Student: How does an antibody grip a surface where acidic and basic side chains sit among small polar residues and a few hydrophobic ones? The target is a winged helix-turn-helix domain-containing protein from Poribacteria bacterium.

Target sequence: MEVQMLDSIGSVAGVIWRYLENNNEATLTKLTRELGETERTVLMGVGWLAREGKLDFERRKQGTYITLKTQHSNAEVA

Starting antibody Fv: VH: QVQLVQSGAEVKKPGSSVKVSCKASGGTFSRAVISWVRQAPGQGLEWMGGIDPEDGETNYAQKFQGRVTITADESTSTAYMELSSLRSEDTAVYYCARFDVDIMGAAFWGQGTLVTVSS VL: DIVMTQSPDSLAVSLGERATINCKSSQSFENAYRQLRRLAWYQQKPGQPPKLLIYWASNRASGVPDRFSGSGSGTDFTLTISSLQAEDVAVYYCQQLDGMRLTFGQGTKVEIK

Structure prediction before any mutation:
């Protein structure tokens, strides 16, 4: 019941994080259609990551874009 | 309630192009994908492509890649589908449909636009 | 490309009896980005656009009678009409979604026996 929903939200947060890591940015609409989750679940996952300080939000002319915060700026390879 | 109203029926010659419009009223394009689906006489439903009006991203069925162009004008809540190099087998009813990302299903369909391609 | 195969192609059922339509996907997308049971069912009557019956494999759309139910996951899905009514004579389509891409089954015609 509620425990399964919390596990699902945490799992979706991880999926969102991985998606943004590989695709750089997305709108909520794109995340929802690409991840195959309900919009409600995606929003909760976004909220999870936002609360952890993992996301930036940028309002553009059409829509709000979500990106990962540059953490540590490792410049991981070249 | 969302309504999708399409442009009227057209008769075209082989080799020409057709552009069908789809206007949404009673709602917005937000959180939606506008898809185009056709149906030849007596045949099933065939997806042609779609557009996310929020970011402008399009995706086309491989069968129509290079012949179809889908656009949207979010300010007028209107989407367009243009199919070029028409052939007789393109004779079909062309539907627009709105897929809400909340349900990932097309709850709203246009009335359909008959395009007849004949010489 | 994904192929959605419905069975049977046509089905004749007596009024009040159960109609069962199967839909099988050639592939499942549940493993890539958790693209779960994104399957819909549509009803189409002659001269009309399709009407959404079921979304997310099992959720009834607004205004759809309780006799319609959907089930299944992965690659195998079922639409059931528990007690066929005269107004249920139509062609039924399953449809799977991957991102923006829609794939329709070939359709199942349901008639009164």
């Amino acid at each position: 019941m509620e425990v399964q929903m919390l596990d699902s939200i945490g799992s979706v947060a991880g999926v969102i994080w991985r998606y943004l890591e590989n695709n750089n940015e997305a709108t909520l609409t794109k995340l929802t259609r690409e991840l195959g989750e309900t919009e409600r679940t995606v929003l909760m996952g976004v909220g999870w990551l936002a609360r952890e300080g993992k996301l930036d939000f940028e309002r553009r002319k059409q829509g709000t874009y979500i990106t990962l915060k540059t953490q540590h700026s490792n410049a991981e390879v070249a | 309630q969302v309504q999708l109203v399409q442009s009227g029926a057209e008769v075209k010659k082989p080799g020409s192009s057709v552009k069908v419009s789809c206007k949404a009223s009673g709602g917005t394009f937000s959180r939606a994908v506008i898809s185009w689906v056709r149906q030849a006489p007596g045949q099933g439903l065939e997806w042609m492509g779609g557009i996310d009006p929020e970011d402008g991203e399009t995706n086309y069925a491989q069968k129509f890649q290079g012949r179809v162009t889908i656009t949207a004008d979010e300010s007028t809540s209107t989407a367009y589908m243009e199919l070029s190099s028409l052939r007789s087998e393109d004779t079909a009813v062309y539907y627009c449909a709105r897929f809400d990302v909340d349900i990932m299903g097309a709850a709203f369909w246009g009335q359909g636009t008959l395009v007849t391609v004949s010489s | 490309d994904i192929v959605m195969t419905q069975s049977p192609d046509s089905l004749a059922v007596s009024l009040g009896e159960r109609a069962t339509i199967n839909c099988k996907s050639s592939q499942s997308f549940e493993n890539a980005y958790r693209q779960l049971r994104r399957l819909a069912w549509y009803q189409q009557k002659p001269g009309q656009p399709p009407k959404l019956l079921i979304y997310w494999a099992s959720n009834r759309a607004s205004g759809v009678p309780d006799r319609f139910s959907g089930s299944g996951s992965g690659t195998d899905f079922t639409l059931t009409i528990s007690s066929l009514q005269a107004e249920d004579v139509a062609v039924y389509y399953c449809q799977q979604l991957d991102g923006m891409r829609l794939t329709f089954g070939q359709g199942t015609k349901v008639e009164i026996k």

Tutor: It must suit both shape and charge, and the starting design has no reliable pose. These structures and binding effects are model predictions, so experiments might disagree. H: and L: mark heavy- and light-chain residues, numbered sequentially along each chain; unprefixed residues are the target's.

Student: What does glutamine in place of H:Met104, in CDR-H3, do?

Tutor: It is predicted to improve binding. A pose emerges, with glutamine resting against Gly36 and hydrogen bonding to the Thr32 backbone. Its amide probably suits exposed backbone better than methionine does. This becomes the working design.

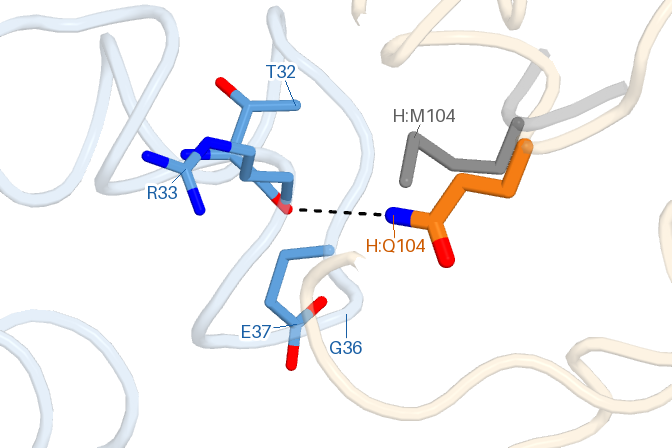
Glutamine in place of H:Met104 near Thr32 and Gly36, with the old side chain gray, the new one orange and target residues blue. Throughout, dashed lines are the polar contacts of just the one model drawn; the text goes by what most predictions agree on, which may be fewer bonds.

Student: And leucine in place of L:Met100, in CDR-L3?

Tutor: That underperforms in silico. Methionine lies against Arg33, whereas the leucine variant has no dependable pose. Branched leucine may adapt less easily here, so methionine stays.

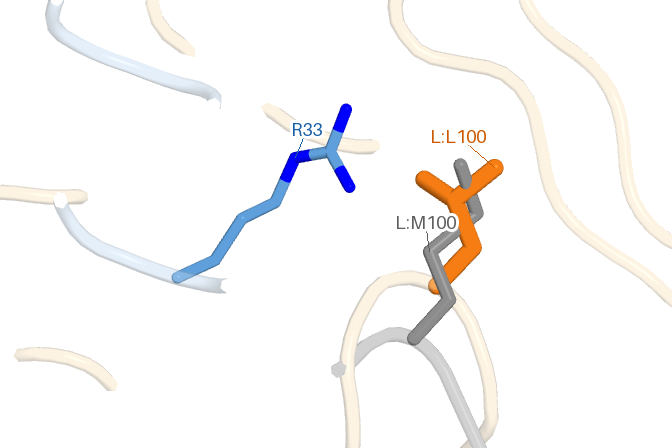
Leucine in place of L:Met100, beside Arg33.

Student: What about asparagine in place of H:Asp102, in CDR-H3?

Tutor: It is inferior by the score. Aspartate hydrogen bonds to the Glu39 backbone despite their like charges. Removing its charge might seem helpful, yet the pose becomes uncertain.

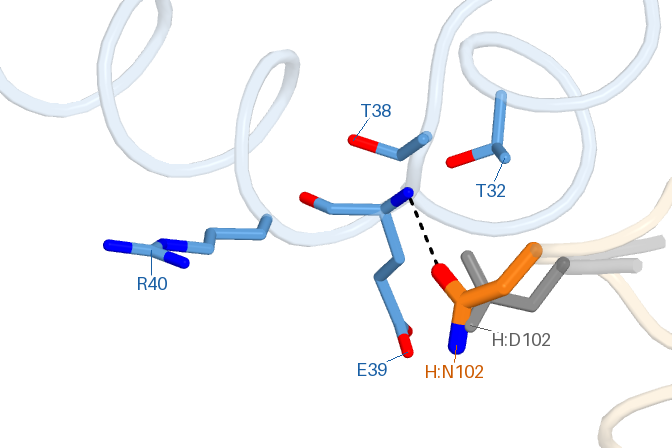
Asparagine in place of H:Asp102, near Thr38, Glu39 and Arg40.

Student: Suppose we combine valine in place of H:Pro53, arginine in place of L:Tyr33 and leucine in place of L:Met100?

Tutor: This variant outperforms the working design by a wide margin in silico, and all three replacements carry forward. In CDR-L1, arginine keeps tyrosine's packing against Ser11, Val12 and Val15, trades a hydrogen bond to Glu37 for a salt bridge, and hydrogen bonds to Ser8. In CDR-H2, proline only grazes Gln62, while valine, which has a backbone NH, makes a main-chain hydrogen bond to it. Leucine sits against Arg33 as methionine did. No single replacement can take the credit, and leucine alone was unfavorable.

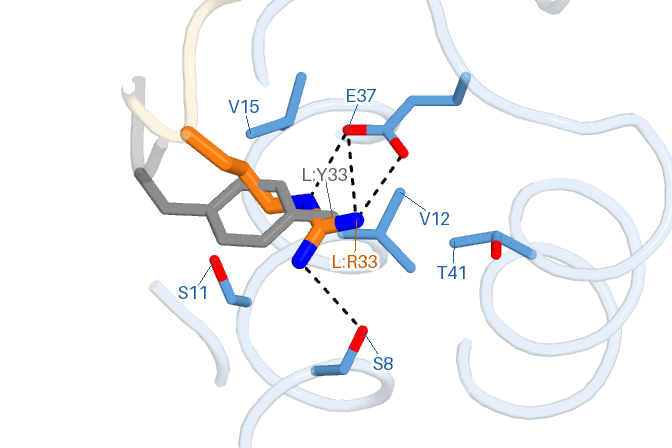
Arginine in place of L:Tyr33, with Ser8, Ser11, Val12, Val15 and Glu37.

Student: How does leucine in place of H:Ile103 fare?

Tutor: Predicted binding is essentially unchanged. Neither side chain at this CDR-H3 position touches the target consistently, and isoleucine stays.

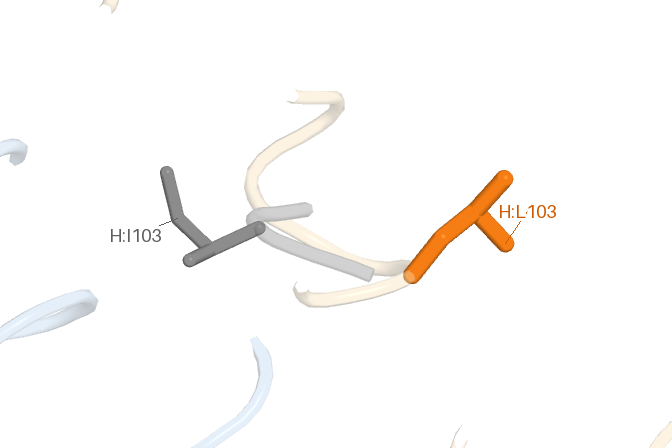
Leucine in place of H:Ile103, with the old binder overlaid on the new pose and no target residue close enough to draw.

Student: What about isoleucine in place of H:Asp52, glycine in place of H:Asp102 and glycine in place of L:Arg38?

Tutor: Together they are predicted to impair binding severely, and no credible pose remains. H:Asp52 had a salt bridge to Arg33, H:Asp102 lay near Glu39, and L:Arg38 contacted Gly36 and the Arg33 backbone. Lost polar contacts or floppier loops could be responsible, but the effects cannot be separated.

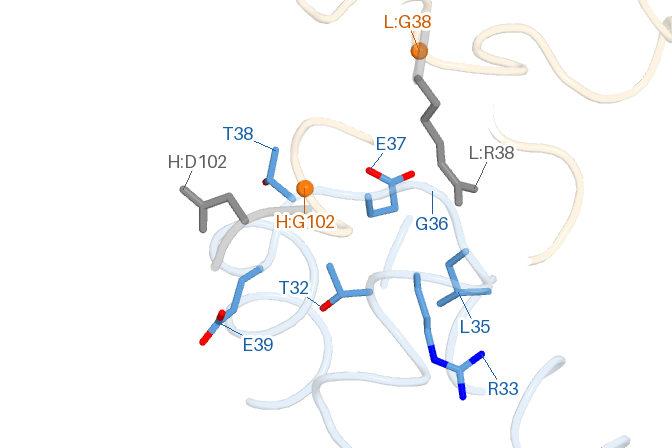
Glycine in place of both H:Asp102 and L:Arg38, overlaid on the earlier pose near Arg33, Gly36 and Glu39.

Student: And valine in place of H:Ile103?

Tutor: It underperforms in silico. Like isoleucine, valine makes no lasting target contact, but L:Asn31 loses its hydrogen bonds to Gly36 and Glu37. Since leucine was tolerated, side-chain bulk may support the neighboring loops.

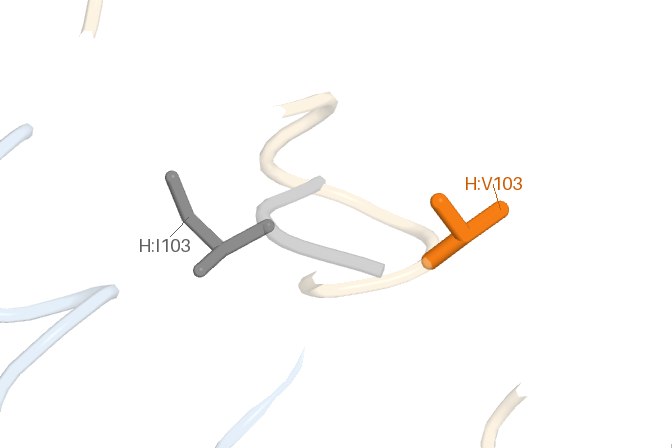
Valine in place of H:Ile103, with the old binder overlaid on the new pose and no target residue within drawing range.

Student: What happens with lysine in place of H:Asp102?

Tutor: The variant is far inferior by the score. A positive charge might be expected to attract nearby Glu39, yet no clear pose forms. As with asparagine, simple charge pairing does not explain the result.

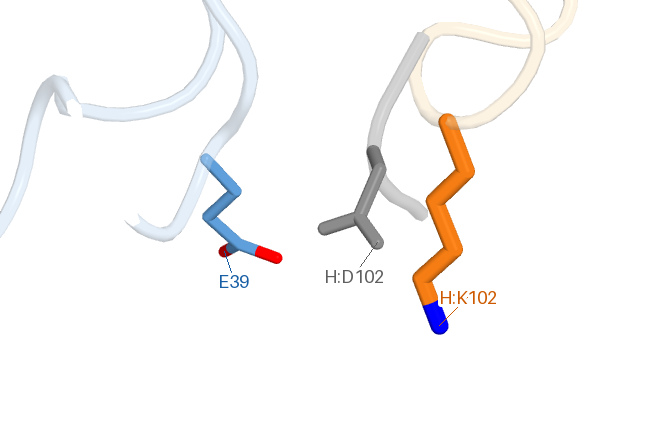
Lysine in place of H:Asp102, near Glu39.

Student: And leucine in place of H:Val101, in CDR-H3?

Tutor: This is superior by the score and joins the working design. Valine only brushes Glu39, while leucine packs against Thr29 and Thr32, its extra length probably filling space along the helix. H:Glu54 and H:Asp102 also gain hydrogen bonds to target backbone, though L:Arg38 loses its own.

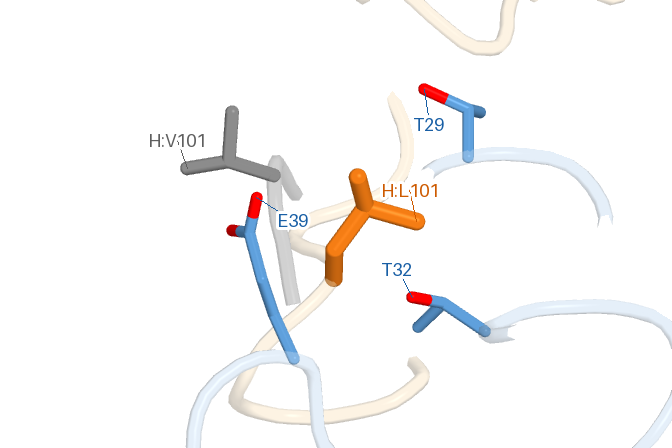
Leucine in place of H:Val101, with Thr29, Thr32 and Glu39.

Student: What does glutamate in place of H:Asp52, in CDR-H2, do?

Tutor: It is predicted to impair binding greatly. Aspartate nestles against Thr29 and forms a salt bridge with Arg33; glutamate leaves the pose unresolved. The charge is the same, so the added length probably does not fit.

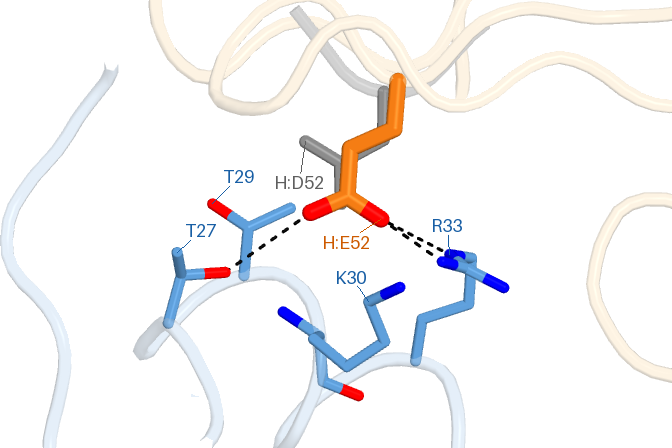
Glutamate in place of H:Asp52, near Thr29 and Arg33.

Student: And serine in place of H:Asp55, in the same loop?

Tutor: In silico, it underperforms badly. Aspartate pairs with Arg33 and leans on Tyr65, whereas serine merely skims Thr27, Gln62 and Tyr65. It apparently lacks the charge and reach needed here.

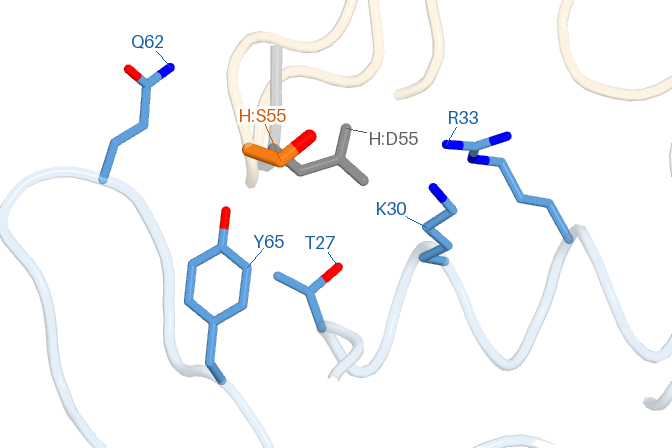
Serine in place of H:Asp55, with Thr27, Arg33, Gln62 and Tyr65.

Student: What about proline in place of H:Val33, in CDR-H1?

Tutor: That is much inferior by the score. Valine hardly meets Thr29, and proline hardly meets Arg33. However, H:Arg31 loses its Leu28 packing and Thr29 hydrogen bond, and H:Val53 its bond to Gln62, suggesting that proline disturbs the surrounding loops.

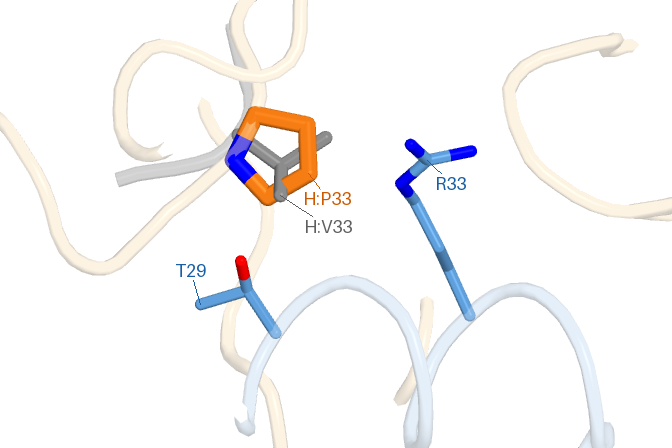
Proline in place of H:Val33, near Thr29 and Arg33.

Student: And aspartate in place of L:Gly99, in CDR-L3?

Tutor: The replacement is predicted to impair binding sharply. Glycine lightly touches Arg33 and Glu34, while aspartate finds no stable partner. Both H:Asp52 and H:Asp55 lose their salt bridges to Arg33, so the added bulk or charge may upset that arrangement.

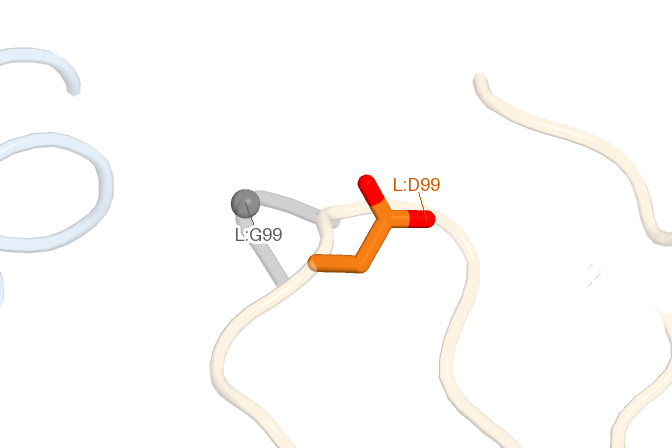
Aspartate in place of L:Gly99, with the old binder overlaid on the new pose and no target residue near enough to show.

Student: What comes of asparagine in place of H:Asp102, threonine in place of L:Asn31 and lysine in place of L:Ala32?

Tutor: The combination underperforms in silico. The new asparagine keeps aspartate's hydrogen bonds to the Glu39 and Arg40 backbone. In CDR-L1, threonine loses the bonds to Gly36 and Glu37, and lysine loses alanine's packing against Val15. That loop may be loosening, but asparagine was also unfavorable alone, so the cause is uncertain.

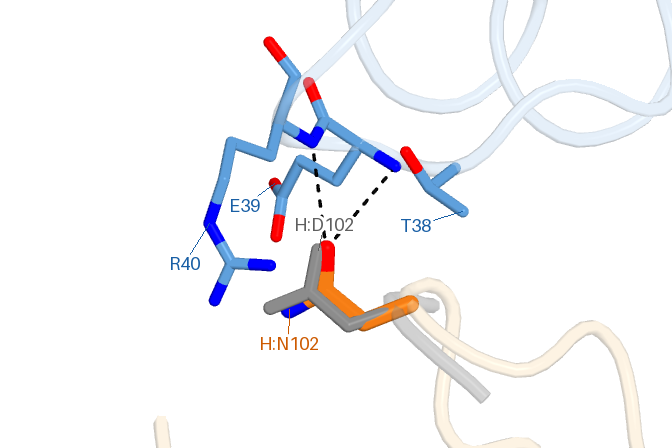
Asparagine in place of H:Asp102, with Thr38, Glu39 and Arg40.

Student: How about glutamine in place of H:Arg31, in CDR-H1?

Tutor: It is inferior by the score. Arginine lies along Leu28 and Thr29, hydrogen bonds to Thr29 and forms a salt bridge with Glu39. Glutamine keeps only faint contact with Thr29, probably because it is shorter and neutral.

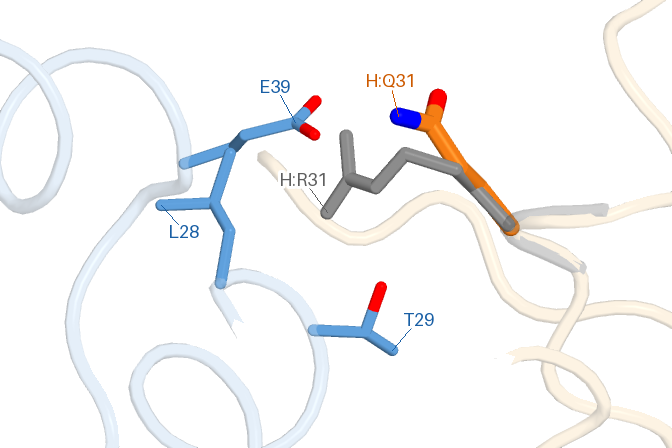
Glutamine in place of H:Arg31, with Leu28, Thr29 and Glu39.

Student: And isoleucine in place of H:Glu57, in CDR-H2?

Tutor: This is predicted to impair binding heavily, leaving no trustworthy pose. Glutamate forms salt bridges with Lys30 and Arg33, which isoleucine cannot. Those attractions seem to outweigh any repulsion from nearby Glu34.

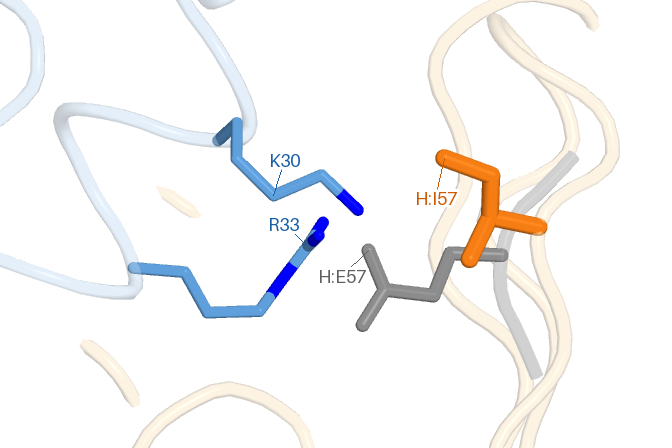
Isoleucine in place of H:Glu57, near Lys30 and Arg33.

Student: What about leucine in place of H:Glu54, also in CDR-H2?

Tutor: It underperforms by a large margin in silico. Glutamate fits against Thr27, Thr29 and Gly63, hydrogen bonding to the Thr29 side chain and the backbone of Thr29 and Thr64. Leucine's side chain cannot make those bonds, which may be why no settled pose appears.

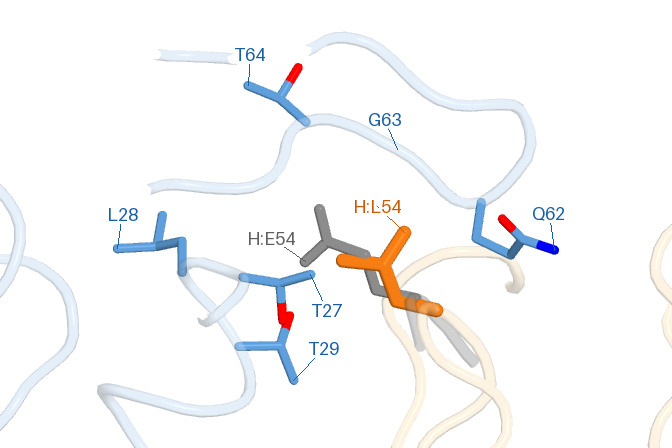
Leucine in place of H:Glu54, with Thr27, Thr29, Gly63 and Thr64.

Student: And threonine in place of H:Val33?

Tutor: By the score, it is far inferior. Threonine only grazes Thr29 and Arg33, little different from valine, but H:Arg31 slips off Leu28 and H:Asp52 off Thr29. As with proline, the effect looks indirect; valine's shape and nonpolar character may both help position its neighbors.

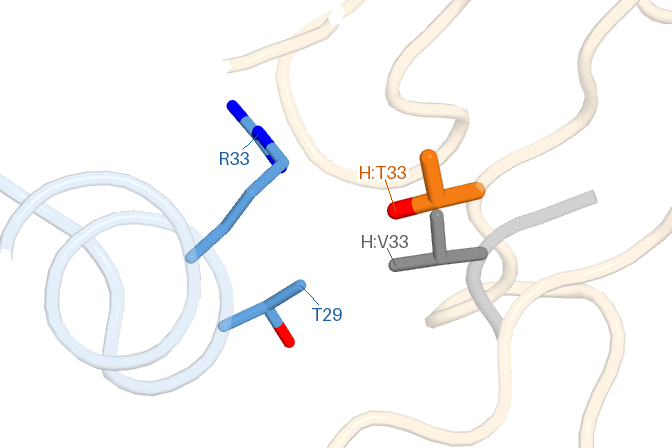
Threonine in place of H:Val33, near Thr29 and Arg33.

Student: Which design ranks highest overall?

Tutor: The one carrying H:Val53, H:Leu101, H:Gln104, L:Arg33 and L:Leu100. It is far superior to the start by the score, though its predicted interface is only moderately confident.

Final sequence: VH: QVQLVQSGAEVKKPGSSVKVSCKASGGTFSRAVISWVRQAPGQGLEWMGGIDVEDGETNYAQKFQGRVTITADESTSTAYMELSSLRSEDTAVYYCARFDLDIQGAAFWGQGTLVTVSS VL: DIVMTQSPDSLAVSLGERATINCKSSQSFENARRQLRRLAWYQQKPGQPPKLLIYWASNRASGVPDRFSGSGSGTDFTLTISSLQAEDVAVYYCQQLDGLRLTFGQGTKVEIK

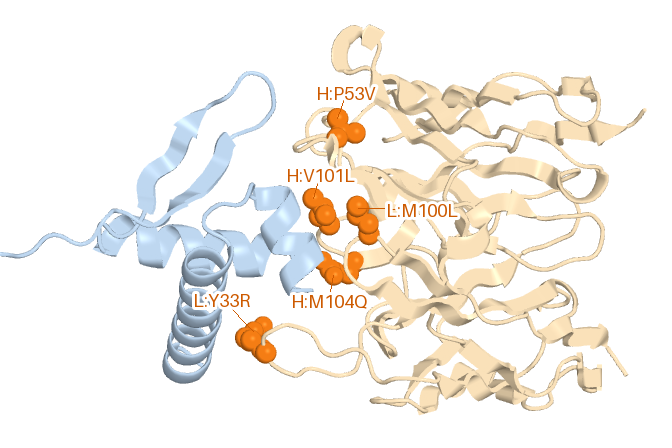
The final complex, with the target pale blue, the binder pale orange and side chains differing from the start as orange spheres.

Student: What does this target want from a binder?

Tutor: The predictions favor an acidic CDR-H2: short H:Asp52, together with H:Asp55 and H:Glu57, around Arg33 and Lys30, and H:Glu54 hydrogen bonding to Thr29 and Thr64. They favor long, basic side chains facing the target's acids, with H:Arg31 at Glu39 and, on less direct evidence, L:Arg33 at Glu37. Hydrophobic H:Leu101 covers Thr29 and Thr32, while the amides of H:Gln104 and L:Asn31 meet exposed backbone.

They disfavor removing those CDR-H2 acids, lengthening H:Asp52, or replacing H:Asp102 just because it sits near Glu39. They also favor keeping H:Val33, L:Gly99 and the bulk of H:Ile103, which have little or no target contact but appear to keep their neighbors in position.